# Redesigning an antibody interface on a bacterial TIR domain

Target, a TIR domain-containing protein from Cyanobacteriota: MKFDVFLCHNTEDKPLVKEIGEHLIDKRIIPWLDVWELRPGTSWQDTLEKQLKNIKSAAIFVGQSGIGPWQKVEIKGFILQFMERKLPVIPVILRNCAETPKIPPLLKDNIWVDFRDKDSDPMERLIWGIKGIRPPQLAPYLLH

Starting binder, an antibody Fv with a heavy chain (H:) and a light chain (L:): VH: EVQLLESGGDLIQPGGSLRLSCAASGVTDGFDPMSWVRQAPGKGLEWVSIIIPGRLPYYADSVKGRFTISRDNSKNTLYLQMHSLRAEDTAVYYCARHFGGEGMDVWGKGTTVTVSS VL: DIVMTQSPSFLSASVGDRVTITCRASQGIDDNLAWYQQKPGKAPKLLIQAADILQSGVPSRFSGSGSGTEFTLTISSLQPEDFATYYCQQYDEEPLTFGQGTKVEIK

Predicted starting complex, target first:
Amino acid sequence: MKFDVFLCHNTEDKPLVKEIGEHLIDKRIIPWLDVWELRPGTSWQDTLEKQLKNIKSAAIFVGQSGIGPWQKVEIKGFILQFMERKLPVIPVILRNCAETPKIPPLLKDNIWVDFRDKDSDPMERLIWGIKGIRPPQLAPYLLH
Amino acid sequence: EVQLLESGGDLIQPGGSLRLSCAASGVTDGFDPMSWVRQAPGKGLEWVSIIIPGRLPYYADSVKGRFTISRDNSKNTLYLQMHSLRAEDTAVYYCARHFGGEGMDVWGKGTTVTVSS
Amino acid sequence: DIVMTQSPSFLSASVGDRVTITCRASQGIDDNLAWYQQKPGKAPKLLIQAADILQSGVPSRFSGSGSGTEFTLTISSLQPEDFATYYCQQYDEEPLTFGQGTKVEIK
Repeated sequence: MKFDVFLCHNTEDKPLVKEIGEHLIDKRIIPWLDVWELRPGTSWQDTLEKQLKNIKSAAIFVGQSGIGPWQKVEIKGFILQFMERKLPVIPVILRNCAETPKIPPLLKDNIWVDFRDKDSDPMERLIWGIKGIRPPQLAPYLLH
Repeated sequence: EVQLLESGGDLIQPGGSLRLSCAASGVTDGFDPMSWVRQAPGKGLEWVSIIIPGRLPYYADSVKGRFTISRDNSKNTLYLQMHSLRAEDTAVYYCARHFGGEGMDVWGKGTTVTVSS
Repeated sequence: DIVMTQSPSFLSASVGDRVTITCRASQGIDDNLAWYQQKPGKAPKLLIQAADILQSGVPSRFSGSGSGTEFTLTISSLQPEDFATYYCQQYDEEPLTFGQGTKVEIK
């Protein structure tokens, strides 16, 4: 089955990420929230490749800890695969992230979405990142 | 651990209507696709319908136009509304969850629908 | 619709035998294939997904292989508790179709 976006997150942030996922569903965007637990002794890279081959984009959420989910080796591996496939990888700062988020070096140059900045219309910026189609409401006012 | 429990199966005459329910308990995020699968007596498994959040529901040709799948996330409950029932709809009906959009890793115990004159 | 064809439909084997069940898809489905075990009066149980990923709690004597249109389920040393009907199912595209099943009997 094909999915529009993988909602990559730490477990403590899941309630906020689910809220965003529900809004994405209302906009007819198909989210993927969780991956399979990997059995010890299996190739996590091969398993992850099979899980992610049908996903068109990824959102990497940074929440309460200021540290994203990339501490898991499999998450770093998937970020690299998406970047090699030139698929969107969108860093997203949740509203409960206190100050400076610690975004992984692989994503420091990516344009991110900040849910602490309500004036930026972060939900529409996330949808723009997932679809690649600039929303009309964002076009003239993003620079102000 | 997620558990699924179907209900609403009954004996009904041809042309009748019935609504099946599938109650989910345990941790569910509401984003996993959910299917109905049926098995006629002595027969194999037949996929009936799937709901994938963010997409329109999809149906097997044998039930298209007669059955409607829906989901109430506030109640963690999946429904199958059945109309214009036929004898060939007689089966045990299972609900199942597709964790990560792949195989069906959680199944209910099934509910029996019998369509007989 | 993708037609899934299992072979054989029925199989009788002794405890300790190596058993192989095949499943053919009418078109390429990559590795989007699951194997299920069903015992009489019970709901199906997922054994394998993605053609070769063994589910937690499934004995290691079960294995899956294949991609594209041809897939196999292998039981390396058949046990008495493996008496069941086995189904393959594709989830590459809707409608999500099952094979007709393979009933395995053990002497």

Every structure, and every gain, loss or tie reported here, was computed and not measured. Residues are numbered sequentially along each chain, not by an antibody scheme.

## The site

The modelled site on the target combined greasy and charged surface. M1, I25, I30, L33 and W36 offered hydrophobic contact, while K14, K18, K50 and K53 brought positive charge.

In the starting model, H:F31 in CDR-H1 lay across K18, G21, E22, I25, P31 and L33. H:P33, H:I50, H:I52 and H:H98 gathered around M1. On the light chain, L:D31 formed salt bridges with K50 and K53, and L:D52 formed one with K50. In each trial below, edits were made to the best design so far, called the parent.

## Trial 1: H:P33N and H:G54S

Carrying H:P33N and H:G54S, the binder was predicted to form a far weaker interaction with the target than the parent did. The parent stayed unchanged. H:P33, in CDR-H1, had rested against M1; H:G54, in CDR-H2, had only grazed I25, R28, I29 and I30. The edited complex could not be modelled reliably, so the new contacts are unknown. One possible reason is size: glycine has no side chain, and serine added bulk close to the target.

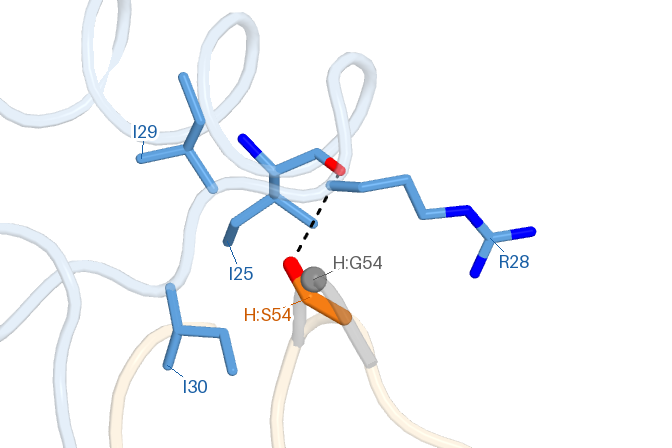
H:G54S beside the target's I25, R28, I29 and I30, with the old side chain gray, the new one orange and the target's residues blue. These views use one predicted model apiece and draw its polar contacts as dashes; the text follows the consensus of the predictions, so the two can differ.

## Trial 2: H:F31L, H:H98F, L:D30Q and L:D31Y

Under H:F31L, H:H98F, L:D30Q and L:D31Y, binding to the target was predicted to be much worse, and none of the four was kept. H:F31 had covered a broad patch from K18 to L33, H:H98 in CDR-H3 had touched M1, and L:D31 had paired with K50 and K53. No trustworthy model showed what replaced these contacts. Leucine is smaller than phenylalanine and lacks its aromatic ring, so it may have covered the H:F31 patch less well, though the other edits could also have contributed.

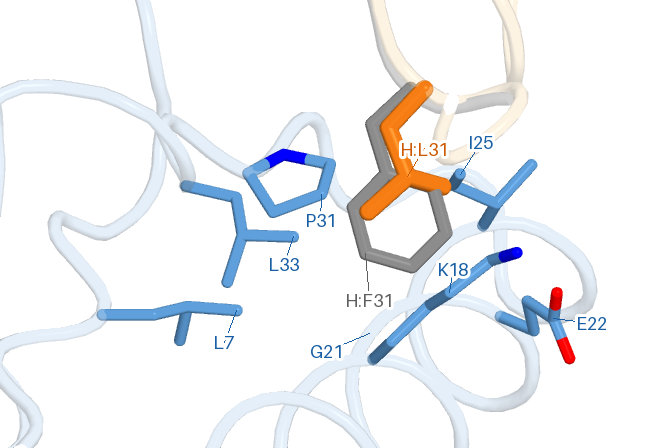
H:F31L among the target's K18, G21, E22, I25, P31 and L33.

## Trial 3: H:I52V, H:P53K, H:G54L and L:L54I

Basically, H:I52V, H:P53K, H:G54L and L:L54I together pushed predicted binding sharply downward, so the parent still stood. Three of the edits fell in CDR-H2, where H:I52 had met M1 and H:P53 had met I25. The fourth was in CDR-L2, where L:L54 had lain on R39. Again the model was too uncertain to give new contacts. Leucine at H:54 is far bulkier than glycine, which may have crowded this close approach.

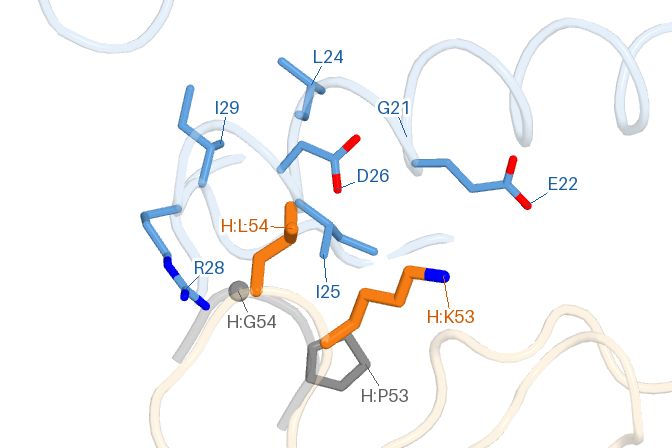
H:G54L and H:P53K, laid onto the earlier design's pose, near the target's I25, R28 and I29.

## Trial 4: H:G101L, H:E102P, L:D31S and L:L96F

Once H:G101L, H:E102P, L:D31S and L:L96F were made, the predicted interaction with the target was strengthened. All four were carried forward in a new parent. In CDR-H3, H:G101 had just grazed M1 and F3, whereas H:L101 lay against W36, T47 and Q51. H:P102 exchanged H:E102's contact with W36 for contact with M1 and F3. In CDR-L3, L:F96 now rested firmly on M1.

There were losses too: L:S31 touched K50 but gave up the salt bridges of L:D31. Elsewhere, H:D29 gained a salt bridge with K14. The added hydrophobic contact probably helped, but the trial cannot divide the credit among the four edits.

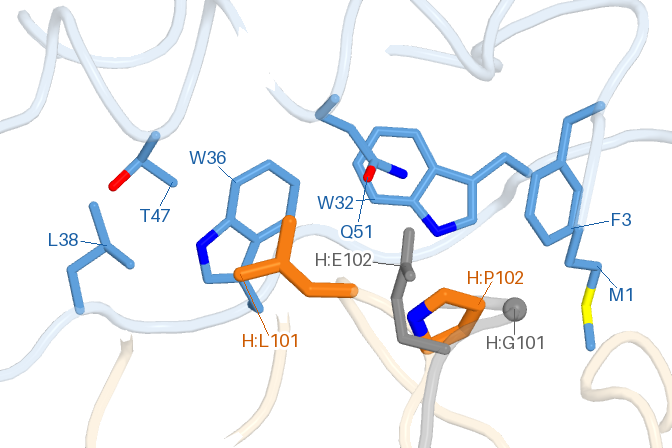
H:E102P and H:G101L near the target's M1, F3, W36, T47 and Q51.

## Trial 5: H:R55S and H:F99G

Taken as a pair, H:R55S and H:F99G appeared to favor binding in the predictions, and both joined the parent. H:R55, in CDR-H2, had lain against I30, and the smaller, uncharged H:S55 still did. H:F99, in CDR-H3, had packed against D34 and W36; H:G99 made no lasting contact with the target. The listed contacts therefore don't explain the gain, and neither edit can be given the credit alone.

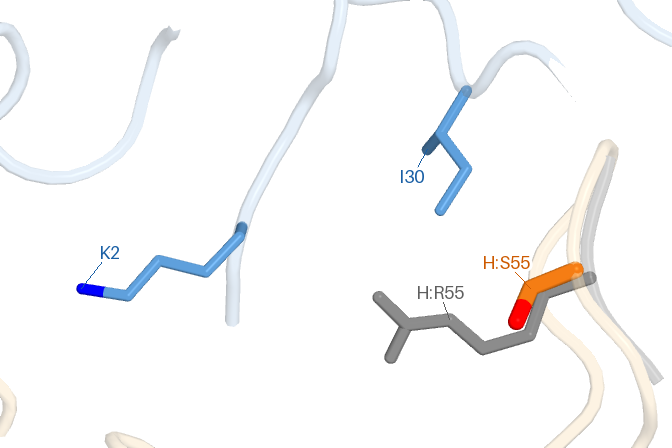
H:R55S beside the target's K2 and I30.

## Trial 6: H:S55F and L:D52W

With H:S55F and L:D52W, the binder likely ranked far below the parent, which was retained. H:S55 had sat on I30, and L:D52, in CDR-L2, had formed a salt bridge with K50. The new arrangement could not be modelled with confidence. Phenylalanine is much larger than serine and may not have fitted beside I30, but the loss of L:D52's charge is an equally open explanation.

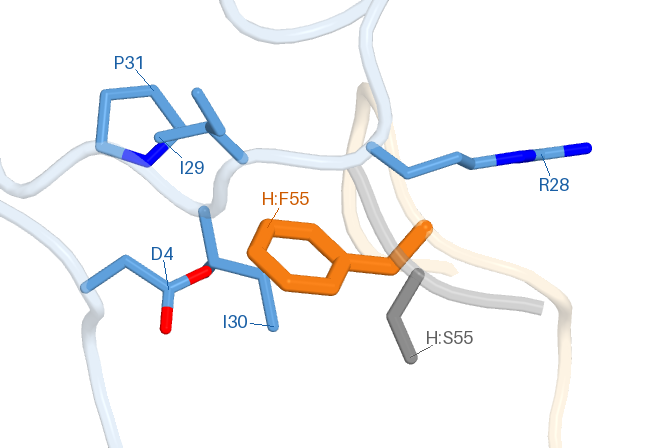
H:S55F, laid onto the earlier design's pose, near the target's R28, I29, I30 and P31.

## Trial 7: H:D29M and H:P53S

Carrying H:D29M and H:P53S, the binder was expected to hold the target far more weakly than the parent, and both edits were dropped. H:D29, in CDR-H1, had formed a salt bridge with K14, although it also sat near the like-charged D34. H:P53 had lain on I25. The replacements had no dependable modelled position. Methionine is uncharged and cannot form that salt bridge, which may account for part of the loss.

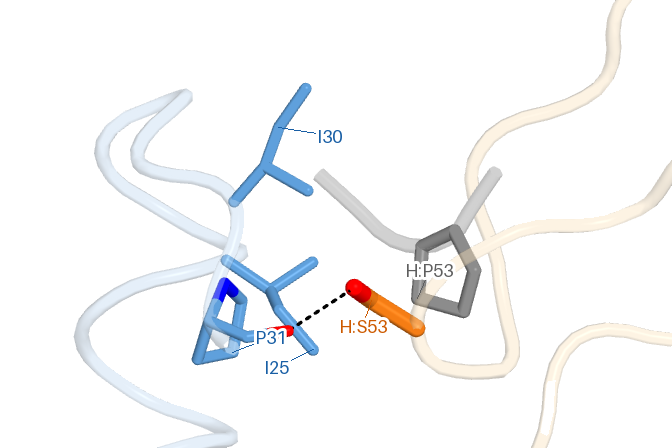
H:P53S near the target's I25, I30 and P31.

## Trial 8: H:P33I, H:S55T, H:L101R and L:S31N

Under H:P33I, H:S55T, H:L101R and L:S31N, predicted binding was much worse, and the parent did not change. H:P33 had contacted M1, H:S55 had contacted I30, and H:L101 had lain against W36, T47 and Q51. L:S31, in CDR-L1, had only skimmed K50. The edited interface was left unresolved. Arginine put a positive charge where leucine had offered a hydrophobic surface, a plausible but unisolated cause.

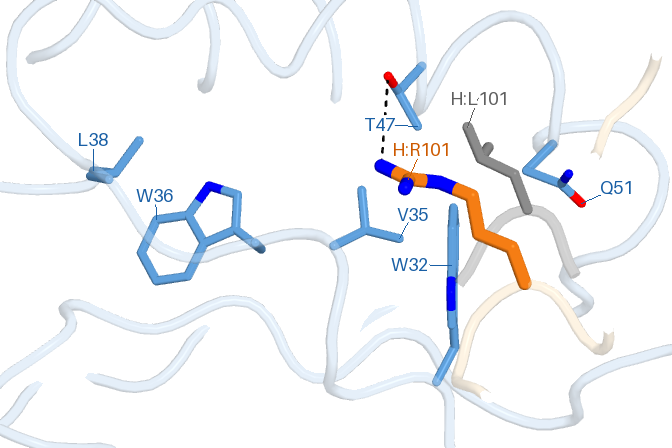
H:L101R near the target's W32, W36, T47 and Q51.

## Trial 9: H:F31D and H:P53Y

Basically, H:F31D and H:P53Y pushed predicted binding strongly downward, and the parent was kept. This time the new contacts could be seen. H:D31 formed salt bridges with K14 and K18 and still touched L33. H:Y53 reached I25, P31 and L33, and its side chain hydrogen-bonded to the backbone of L33.

The binder's pose shifted, however, and H:P33 lost M1 while H:S55 lost I30. The new charge pairs may not have made up for the broad hydrophobic cover once given by H:F31.

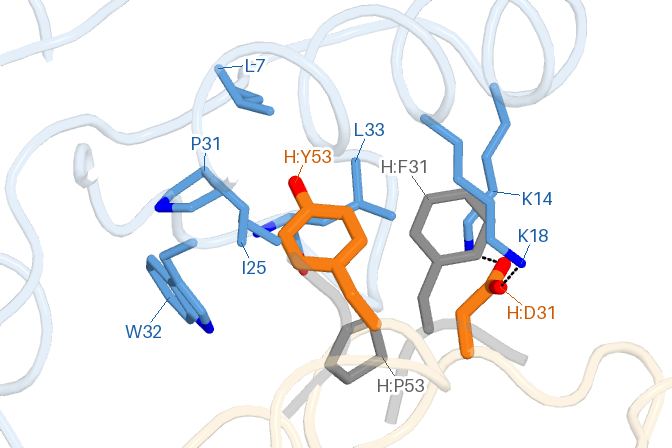
H:F31D and H:P53Y, with the old binder laid onto the new pose, near the target's K14, K18, I25, P31 and L33.

## Trial 10: L:N32D and L:D92K

Once L:N32D and L:D92K were made, the predicted interaction with the target was undermined, and neither edit was kept. In CDR-L1, L:N32 had hydrogen-bonded to N54, while L:D32 formed a salt bridge with K53. In CDR-L3, L:D92 had formed a salt bridge with K2, but L:K92 made only slight contact with M1. Reversing the charge near the positive K2 probably hurt. H:G100 also lost its backbone hydrogen bond to W32.

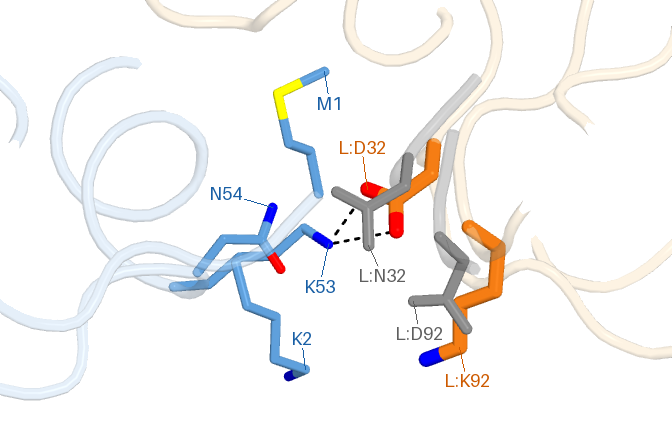
L:N32D and L:D92K near the target's M1, K2, K53 and N54.

## Trial 11: H:S55R and H:L101G

Taken together, H:S55R and H:L101G appeared to disfavor binding strongly in the predictions, so the parent remained. H:R55 kept its contact with I30. H:G101 barely reached W32, whereas H:L101 had covered W36, T47 and Q51. With no side chain, glycine could not replace that hydrophobic contact, a likely contributor to the drop. L:L54 also lost its contact with R39.

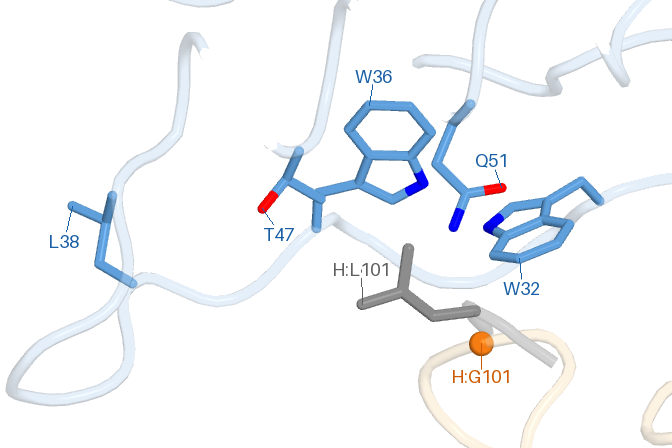
H:L101G near the target's W32, W36, T47 and Q51.

## Trial 12: L:N32Y and L:D52Q

With L:N32Y and L:D52Q, the binder likely ranked far below the parent, and both were set aside. L:N32 had hydrogen-bonded to N54 and L:D52 had formed a salt bridge with K50. What the new residues did is unclear, as the model was unreliable. Glutamine is polar but uncharged, so it could not keep the salt bridge to K50; the bulk of L:Y32 may also have mattered.

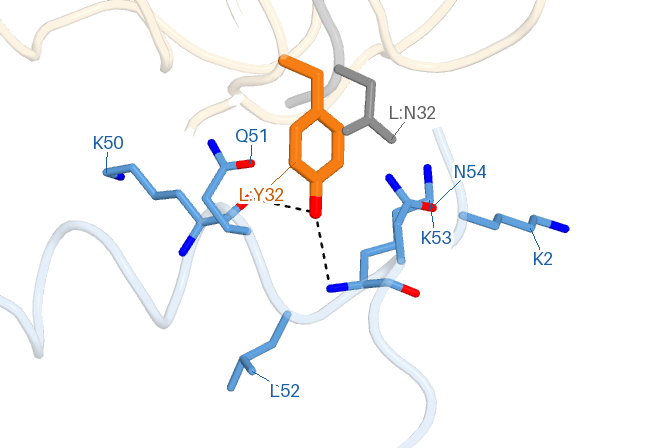
L:N32Y near the target's K50, K53 and N54.

## Trial 13: H:L101M, L:S31Q, L:N32H and L:L54E

Carrying H:L101M, L:S31Q, L:N32H and L:L54E, the binder was predicted to interact more weakly with the target than the parent did, and the parent held. H:M101 lay on K50 and Q51 but no longer on W36 or T47. L:Q31 gained a hydrogen bond to K53, L:H32 merely brushed N54, and L:E54 lost steady contact with the target. The salt bridge from H:D29 to K14 disappeared as well. These losses may have outweighed the gains, but no single edit can be blamed.

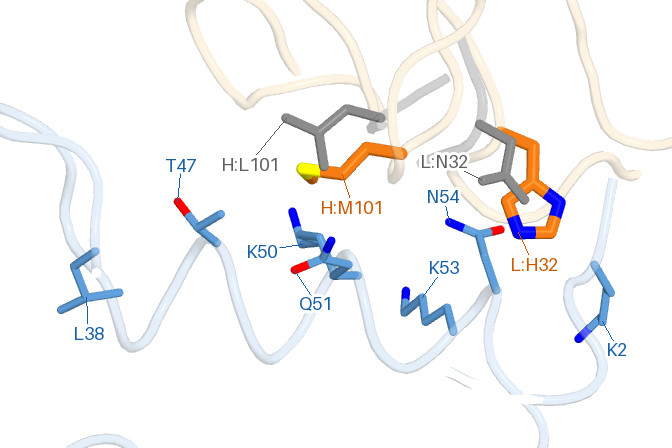
H:L101M and L:N32H near the target's T47, K50, Q51, K53 and N54.

## Trial 14: H:S55R and H:L101A

Under H:S55R and H:L101A, binding to the target was predicted to be much worse, and the parent was not replaced. H:R55 again lay on I30, while H:A101 made no steady contact where H:L101 had met W36, T47 and Q51. Alanine was probably too short to fill leucine's place, although H:S55R may have added to the loss.

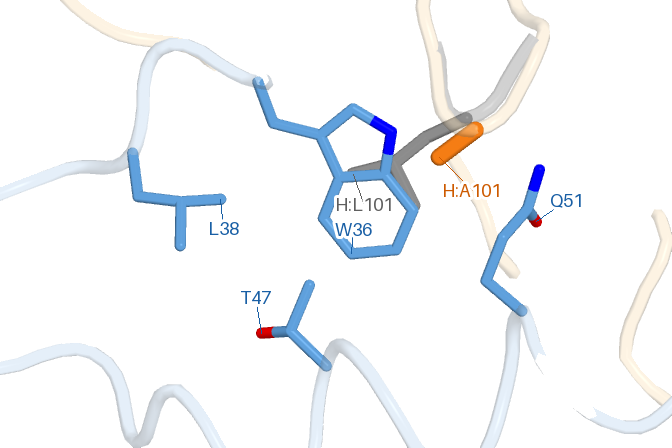
H:L101A near the target's W36, T47 and Q51.

## The final design

The best design overall was the parent set in trial 5. It carried H:R55S, H:F99G, H:G101L, H:E102P, L:D31S and L:L96F, and was predicted to bind far better than the start. Its modelled interface deserves only moderate confidence.

Final binder: VH: EVQLLESGGDLIQPGGSLRLSCAASGVTDGFDPMSWVRQAPGKGLEWVSIIIPGSLPYYADSVKGRFTISRDNSKNTLYLQMHSLRAEDTAVYYCARHGGLPGMDVWGKGTTVTVSS VL: DIVMTQSPSFLSASVGDRVTITCRASQGIDSNLAWYQQKPGKAPKLLIQAADILQSGVPSRFSGSGSGTEFTLTISSLQPEDFATYYCQQYDEEPFTFGQGTKVEIK

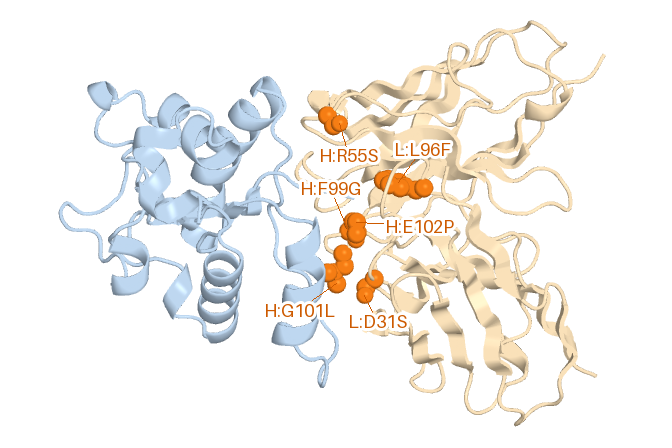
The whole final complex, with the target pale blue, the binder pale orange and the side chains that differ from the start shown as orange spheres.

## What this target wants from a binder

The predictions favor a hydrophobic heavy-chain surface. At H:31, keep a large aromatic residue over K18, I25 and L33; sets with leucine or aspartate there fared much worse. At H:101, leucine was the best residue tried: sets with arginine, glycine, alanine or methionine all lost ground. Proline at H:33 and H:53 is the safer choice, since every set that replaced either one did far worse.

Space seems limited in CDR-H2. Glycine at H:54 and small serine at H:55 are favored, and sets with larger residues at either position lost, though always alongside other edits.

Negative charge is best placed opposite the target's lysines: H:D29 facing K14, L:D52 facing K50 and L:D92 facing K2. Sets that removed any of these charges scored worse. More charge is not always better, however, because L:D31S belonged to a set that improved. At L:32, asparagine outlasted aspartate, tyrosine and histidine, and at L:54, leucine outlasted isoleucine and glutamate.

H:P102 and L:F96, both touching M1, are reasonable to keep, but their separate value was never isolated. Avoid trading hydrophobic cover for charge at H:31 or H:101, and avoid positive charge near K2.